# Nanobody design against a MerR family regulator

A tryptophan sits at the heart of this site on the target, a MerR family transcriptional regulator from Bacillota. All structures and outcomes here are computed predictions, not laboratory measurements.

Target sequence: MFLFDYHGSSDKGAVEMNRKEVQAWFPLRDEELQSFEQAGLYDHPKAENGLMEYDDKDIKRLSLLVTLTQIGMNMEDIKTYIGYERCDIDQKSKKVLLLKKHRQALLEKLHDQQKCIDCLDMLLYDLQGCCCKR

Starting nanobody, numbered sequentially: QVQLQESGGGLVQPGGSLTLSCAASGYTSDFNPIGWFRQAPGKENEGVAAIYVSSGTTTYADSVKGRFTISRDNAKDTVYLRMNSLKPEDTAIYYCASLVINRVTGEVKRYWGQGTQVTVSS

In silico complex, binder last:
Amino acid sequence: MFLFDYHGSSDKGAVEMNRKEVQAWFPLRDEELQSFEQAGLYDHPKAENGLMEYDDKDIKRLSLLVTLTQIGMNMEDIKTYIGYERCDIDQKSKKVLLLKKHRQALLEKLHDQQKCIDCLDMLLYDLQGCCCKR
Amino acid sequence: QVQLQESGGGLVQPGGSLTLSCAASGYTSDFNPIGWFRQAPGKENEGVAAIYVSSGTTTYADSVKGRFTISRDNAKDTVYLRMNSLKPEDTAIYYCASLVINRVTGEVKRYWGQGTQVTVSS
Repeated sequence: MFLFDYHGSSDKGAVEMNRKEVQAWFPLRDEELQSFEQAGLYDHPKAENGLMEYDDKDIKRLSLLVTLTQIGMNMEDIKTYIGYERCDIDQKSKKVLLLKKHRQALLEKLHDQQKCIDCLDMLLYDLQGCCCKR
Repeated sequence: QVQLQESGGGLVQPGGSLTLSCAASGYTSDFNPIGWFRQAPGKENEGVAAIYVSSGTTTYADSVKGRFTISRDNAKDTVYLRMNSLKPEDTAIYYCASLVINRVTGEVKRYWGQGTQVTVSS
């Protein structure tokens, strides 16, 4: 449990978050959040015992990590993407290529699902067809 | 800039239902979560439910799973918390809250409503 210092609808500047507060905001299981921490995907190294406070840069990074997870990236690809984000030299084209790879994979899954729907429709048609099939 | 206004609190008997509403103005729907927190007398605040706006994915505290449902009406910029099977331990001030992440500056801001009292007692 974390402490609230703020009430009302006013803008309160940034406050560091503990792990429980992060989980209150973001749809991440304990295992997922721990894996991001252990993989060093934040700009501030975690203590050896795993206690972490999340600052604004960490929260921004976490929002990105949630998005990459939701589009289906595995940990290897996530690490690669974050490496491009951290690089002093702009890696825009490499980020685009990686995102396009996953966009294509999602399109292939959509196609596969449409094939499954077509099969289901054929089964439904057979069952709902001629009156002799009651 | 973001303003959050709760409504719908009140007194209800155990087993009853309430729906809380949060009117959000100035809110963006991109990658910003919005949700509900509660504070019971003498206790720390706890997260109740949140919706991750870009995907519609929701999260719930274990103590409310199966009883509470968070939803959003994008046309009205309103977030709802439907609370069923209310228990005395659900008695608290409920706050609507939003976490806004500025993609350009990286600045993170929390916004809170003024709170609405929910009391569950016989």

That tryptophan, target Trp25, initially meets binder Pro33, Phe37, Ala50, Ala97 and Leu99. Each variant is made from, and compared with, the best design so far, and its swaps carry forward only where stated. Swapped residues belong to the binder, and the residues they touch belong to the target.

1. Gly106Leu/Tyr111Asp changes CDR3 residues that only graze the target, Gly106 at Asp56 and Lys60, Tyr111 at Gly8 through Ser10. Predicted engagement wanes sharply. No reliable pose emerges, and such faint contacts do not explain why, though the loop's shape may suffer.

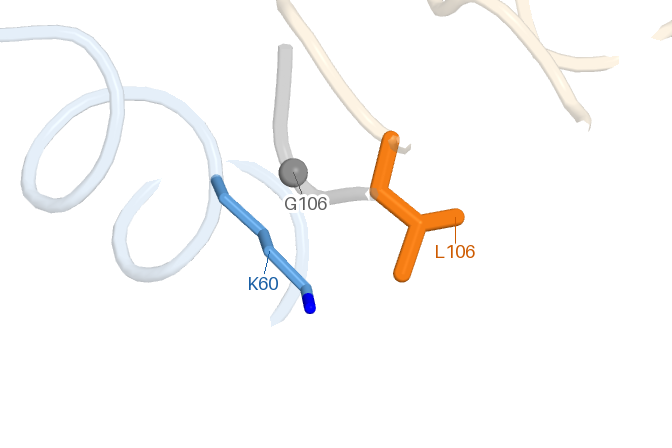
Gly106Leu on the earlier pose, with the old residue gray, the new one orange and target Lys60 blue. Dashes in these pictures mark polar contacts in a single prediction; only those that persist from model to model count as bonds in the text.

2. Thr57Pro/Thr59Ser replaces two CDR2 threonines resting on Pro27. The predicted verdict is an equivalent binder. Both replacements still meet Pro27, suggesting that this contact does not specifically need threonine.

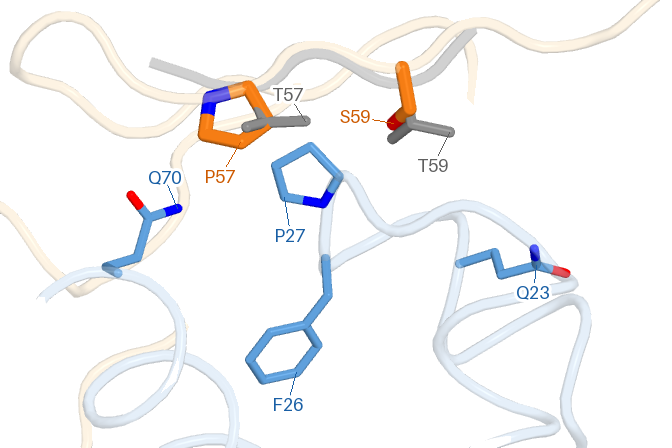
Thr57Pro/Thr59Ser near target Phe26 and Pro27, with the old binder laid onto the new pose.

3. Thr59Ser/Glu107Asp/Arg110Ser/Tyr111Arg removes an arginine that lies against Met17 and forms a salt bridge with Glu21. Thr59 touches Pro27, and the other two make marginal contact. The change is modelled as destabilizing for binding. Ser110 meets Trp25, while Asp107 sits near the likewise negative Asp56, so repulsion and the missing salt bridge may both contribute.

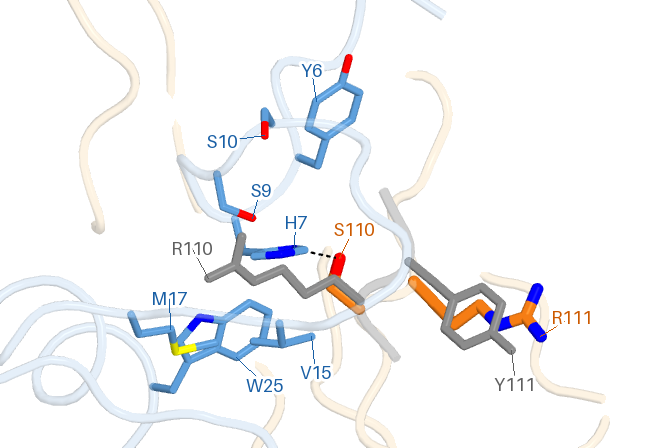
Arg110Ser/Tyr111Arg with target Ser10, Met17 and Trp25.

4. Ser55His/Ala97Ile/Arg103Asn/Arg110Phe alters Ser55, hydrogen-bonded to Gln70, Ala97 on Trp25, Arg103, whose backbone bonds to Lys60, and Arg110 at Met17 and Glu21. Predicted affinity falls far below the best design so far. The binder cannot be placed confidently. Isoleucine may crowd Trp25, and phenylalanine cannot form a salt bridge.

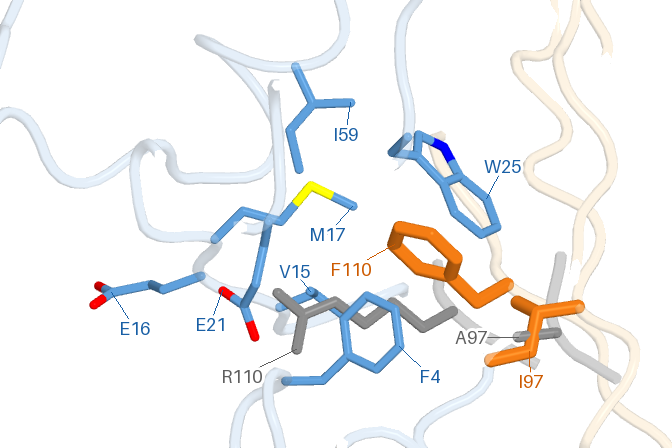
Ala97Ile/Arg110Phe with target Met17, Glu21 and Trp25.

5. Ile34Tyr/Leu99Trp/Arg110Leu/Tyr111Ile enlarges Leu99, which nestles against Met17, Trp25 and Phe26, and removes Glu21's charged partner. Ile34 and Tyr111 touch little or nothing. As a result, much of the expected affinity is lost. No dependable pose remains, perhaps because tryptophan is too bulky at 99 or leucine too nonpolar at 110.

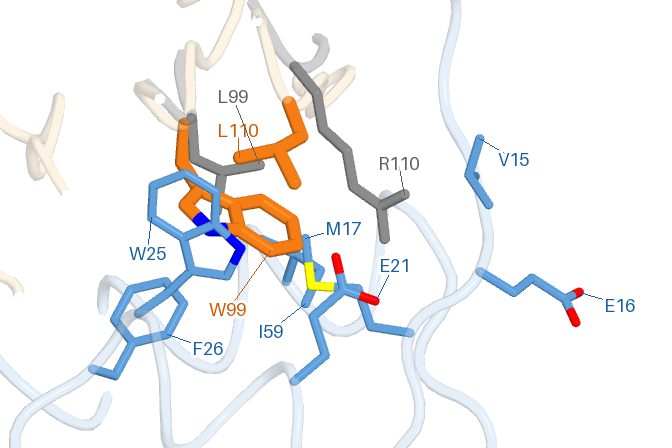
Leu99Trp/Arg110Leu on the earlier pose, with target Met17, Glu21, Trp25 and Phe26.

6. Tyr52Phe/Val108Ile changes a tyrosine that contacts Phe26, Pro27 and Val66 and hydrogen-bonds to Ser63, plus a valine against Asp56 and Ile59. Modelled engagement weakens. Both replacements keep their packing, but the Ser63 bonds disappear, as do CDR3's backbone bonds to Asp56 and Lys60. The larger isoleucine may nudge that loop aside.

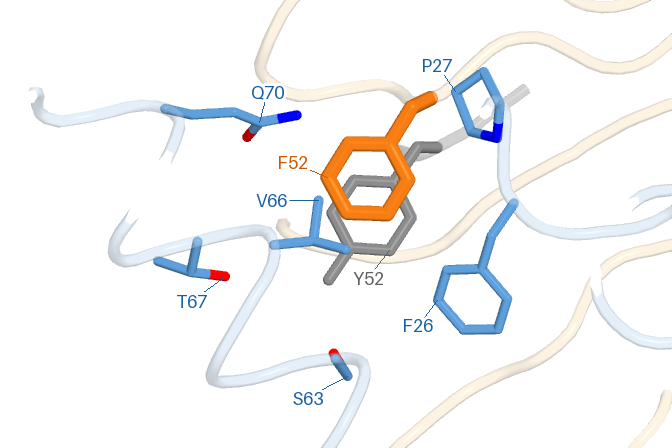
Tyr52Phe with target Phe26, Pro27, Ser63 and Val66.

7. Phe31Tyr/Arg110Tyr alters the ring lying on Thr67 and the arginine at Met17 and Glu21. The prediction is a severely impaired binder. It has no trustworthy pose, which fits a dislike of large hydrophobic or aromatic groups at 110, although Tyr31 could also be responsible.

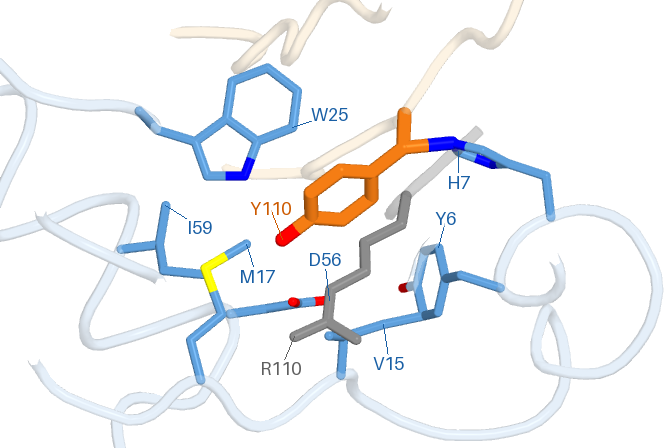
Arg110Tyr with target Met17, Trp25 and Asp56.

8. Pro33Asn/Thr59Ile/Leu99Tyr/Glu107Thr replaces Pro33 and Leu99, both on Trp25 and Phe26, along with Thr59 on Pro27 and Glu107 near Asp56. The change is computed to be neutral for binding. The pose differs, however: Asn33 and Tyr99 meet Trp25, and Ile59 reaches Phe2. Docking differently may make room for the tyrosine.

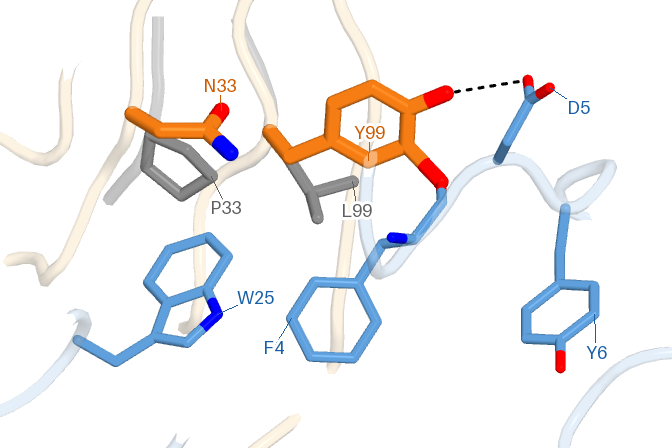
Pro33Asn/Leu99Tyr near target Phe4 and Trp25, with the old binder laid onto the new pose.

9. Ala50Asp/Leu99Asp/Arg110Ile/Tyr111Arg puts acids at two positions touching Trp25, removes the bridge to Glu21 and changes peripheral Tyr111. Predicted affinity drops steeply relative to the best design so far. No clear pose is found. Burying carboxylates against an aromatic surface is probably costly, since they shed water without gaining a countercharge.

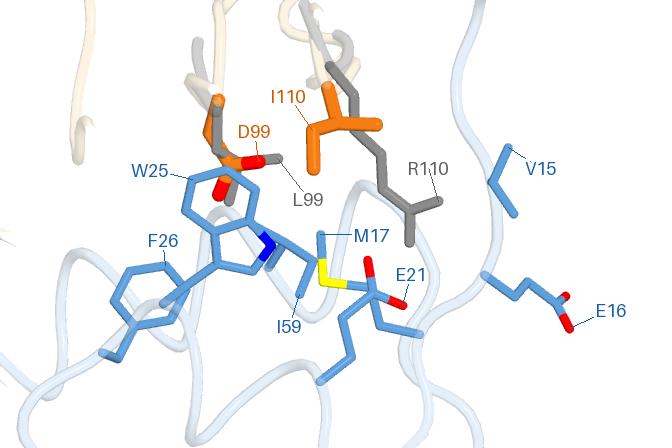
Leu99Asp/Arg110Ile on the earlier pose, with target Glu21, Trp25 and Phe26.

10. Ile34Val/Tyr52Ser/Ser98Val/Arg110Gln removes the tyrosine bonded to Ser63 and the arginine paired with Glu21. Ser98 brushes Trp25, and Ile34 has no steady partner. Expected affinity is neither gained nor lost. Ser52 loses steady contact and Gln110 leans on Trp25, so neither Tyr52 nor the salt bridge appears indispensable.

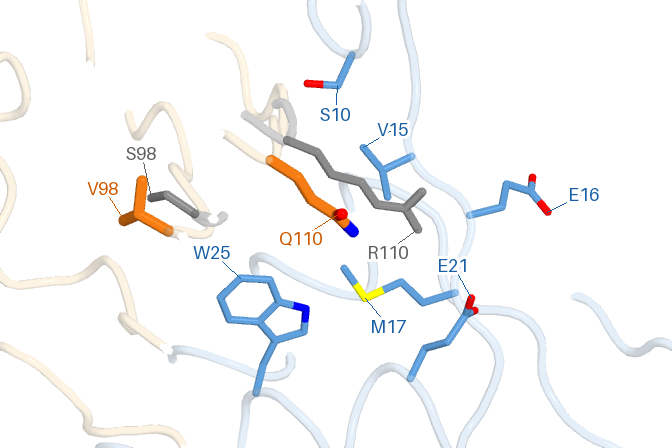
Ser98Val/Arg110Gln with target Met17, Glu21 and Trp25.

11. Tyr52Arg/Thr58Ala/Leu99Trp/Gly106Ala changes two residues against Phe26, Tyr52 and Leu99, and two that merely skim the target. Predicted engagement fades drastically. The pose is unresolved. Tryptophan at 99 is again a suspect, as is a positive charge beside nonpolar Phe26, Pro27 and Val66.

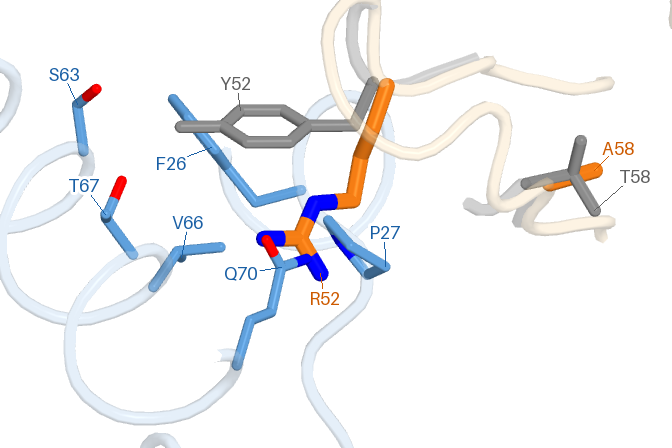
Tyr52Arg/Thr58Ala on the earlier pose, with target Phe26, Pro27 and Val66.

12. Tyr52Ile/Val53Ile replaces the tyrosine spanning Phe26, Pro27, Ser63 and Val66, and a neighbor with no steady contact. The predicted verdict is an improved binder, and both swaps carry forward. Ile52 touches only Pro27, and Ile53 stays off the target. Contacts do not explain the gain, which might reflect CDR2's shape.

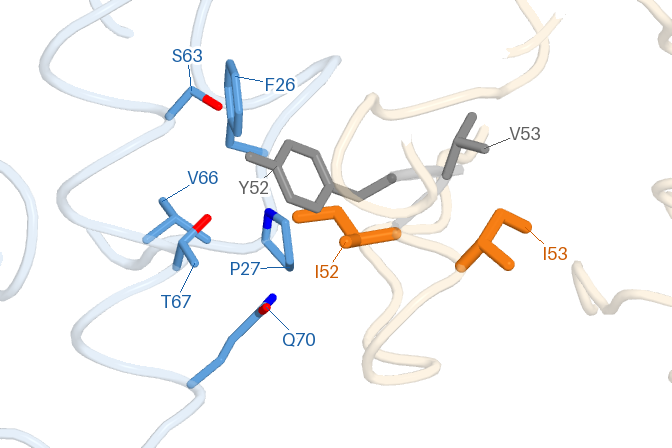
Tyr52Ile/Val53Ile with target Phe26, Pro27, Ser63 and Val66.

13. Ser54Gln/Val108Gly lengthens a residue grazing Gln70 and deletes the side chain resting on Asp56 and Ile59. The change is modelled as strongly destabilizing for binding. No convincing pose survives. Glycine offers no side chain to pack and may also loosen CDR3.

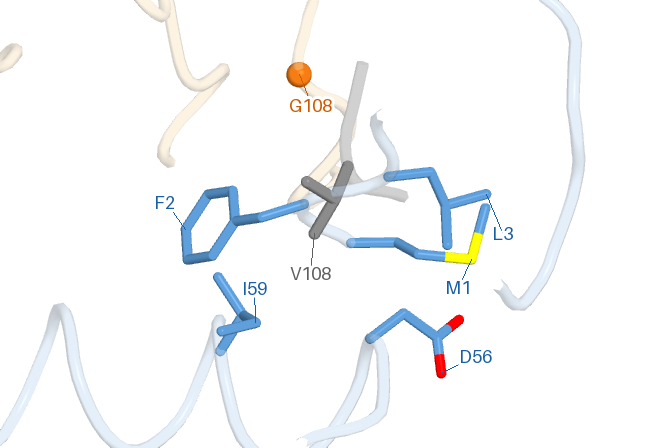
Val108Gly with target Asp56 and Ile59.

14. Pro33Arg/Thr58Tyr/Tyr111Met changes the proline on Trp25 and Phe26 and two residues with little or no contact. Predicted affinity matches the best design so far. In a shifted pose, Arg33 lies along Trp25 and hydrogen-bonds to its backbone. New bonds from binder Asn45 to target Asn18 and Glu21 may offset packing lost at Phe26, Pro27 and Lys60.

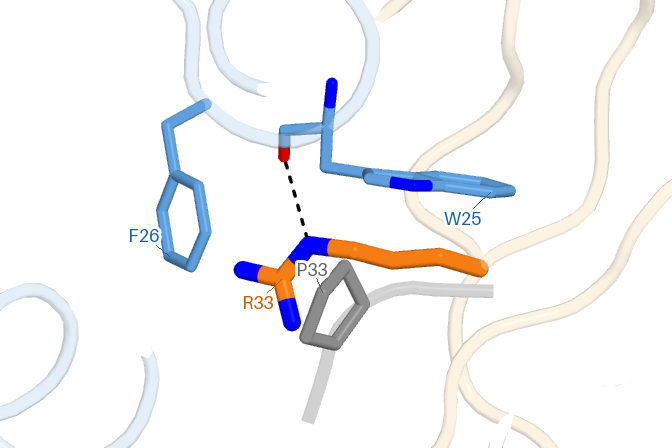
Pro33Arg with target Trp25 and Phe26.

15. Ser54Leu/Thr57Ala/Asn102Asp/Arg103Tyr alters Thr57 on Pro27, Arg103 with its backbone bond to Lys60, and two largely unengaged residues. As a result, predicted affinity is gained, and all four swaps are kept. Ala57 still meets Pro27. Tyr103 retains the backbone bond, rests against Lys60 and hydrogen-bonds to Ser63. Those additions may help, as may having less positive charge near Lys60.

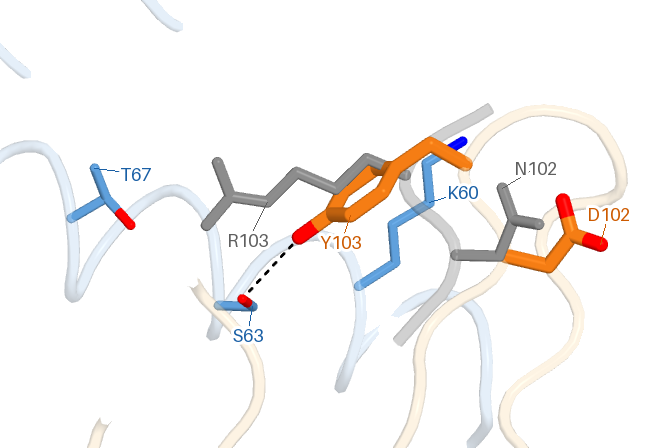
Asn102Asp/Arg103Tyr with target Lys60, Ser63 and Thr67.

16. Pro33Phe/Ala97Met/Val108Tyr/Lys109Leu enlarges two residues on Trp25 and the valine on Asp56 and Ile59, and replaces a lysine brushing Ser10. Computed engagement wanes dramatically. The binder finds no reliable placement, plausibly because the added bulk overfills closely fitted positions.

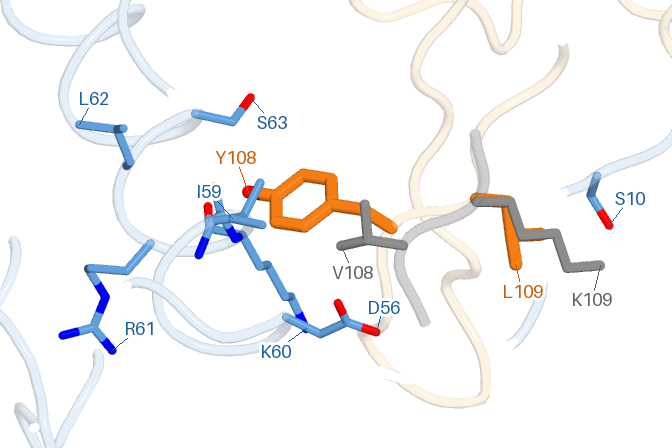
Val108Tyr/Lys109Leu on the earlier pose, with target Ser10, Asp56 and Ile59.

17. Leu99Met/Val108Thr exchanges the leucine on Trp25 and Phe26 and the valine on Asp56 and Ile59. The prediction is an equivalent binder. Those contacts persist, while Met99 reaches Met17 and Thr108 adds a hydrogen bond to Asp56. Similar sizes probably preserve the fit, and the new bond may only replace one with water.

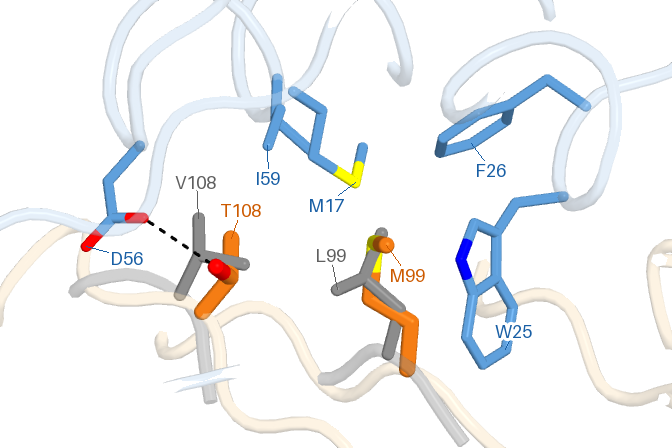
Leu99Met/Val108Thr with target Met17, Trp25, Phe26, Asp56 and Ile59.

18. Asp30Gly/Pro33Leu/Ala97Gly changes an aspartate with no steady partner, the proline on Trp25 and Phe26, and the alanine on Trp25. Predicted affinity improves over the best design so far, and the swaps are kept. Leu33 holds both rings, Gly97 scarcely reaches Trp25, and binder Phe31 gains target Phe26 and Ser63. CDR1 may settle more closely as Trp25 gains room, but no swap is tested alone.

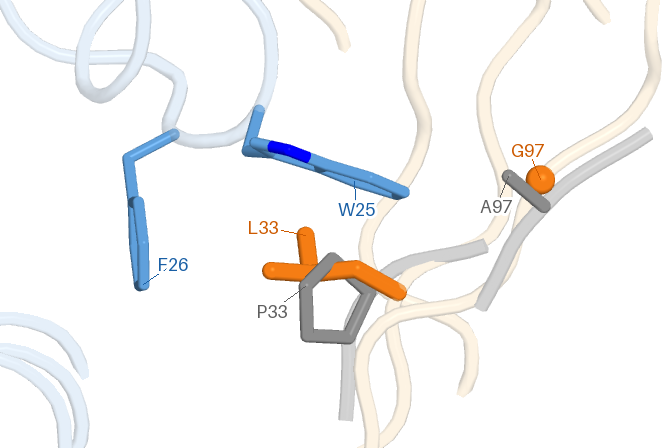
Pro33Leu/Ala97Gly with target Trp25 and Phe26.

The best design overall is variant 18, which also carries the swaps of variants 12 and 15. It is predicted to bind far better than the start, with a confidently modelled interface.

Final sequence: QVQLQESGGGLVQPGGSLTLSCAASGYTSGFNLIGWFRQAPGKENEGVAAIIILSGATTYADSVKGRFTISRDNAKDTVYLRMNSLKPEDTAIYYCGSLVIDYVTGEVKRYWGQGTQVTVSS

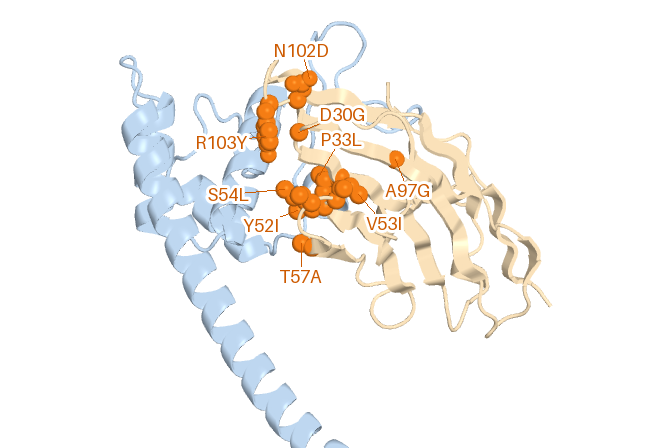
The final complex, with the target pale blue, the binder pale orange and side chains that differ from the start as orange spheres.

The predictions favor a snug nonpolar surround for target Trp25 and Phe26: binder Phe31, Phe37 and Trp112, leucine at 33, leucine or methionine at 99, and small residues at 50 and 97. Binder Ile52 and compact side chains at 57 and 59 cover target Pro27, while binder Ser55 bonds to target Gln70. Along the target helix bearing Asp56, Ile59 and Lys60, the favored binder has Ile101 and valine or threonine at 108. Position 110 suits a long polar side chain, and its arginine ends up paired with target Asp56.

Because swaps come in groups, the cautions are inferences. The predictions disfavor acids against target Trp25, added bulk at binder 97, tryptophan at 99, glycine or larger-than-valine residues at 108, and hydrophobic or aromatic replacements at 110.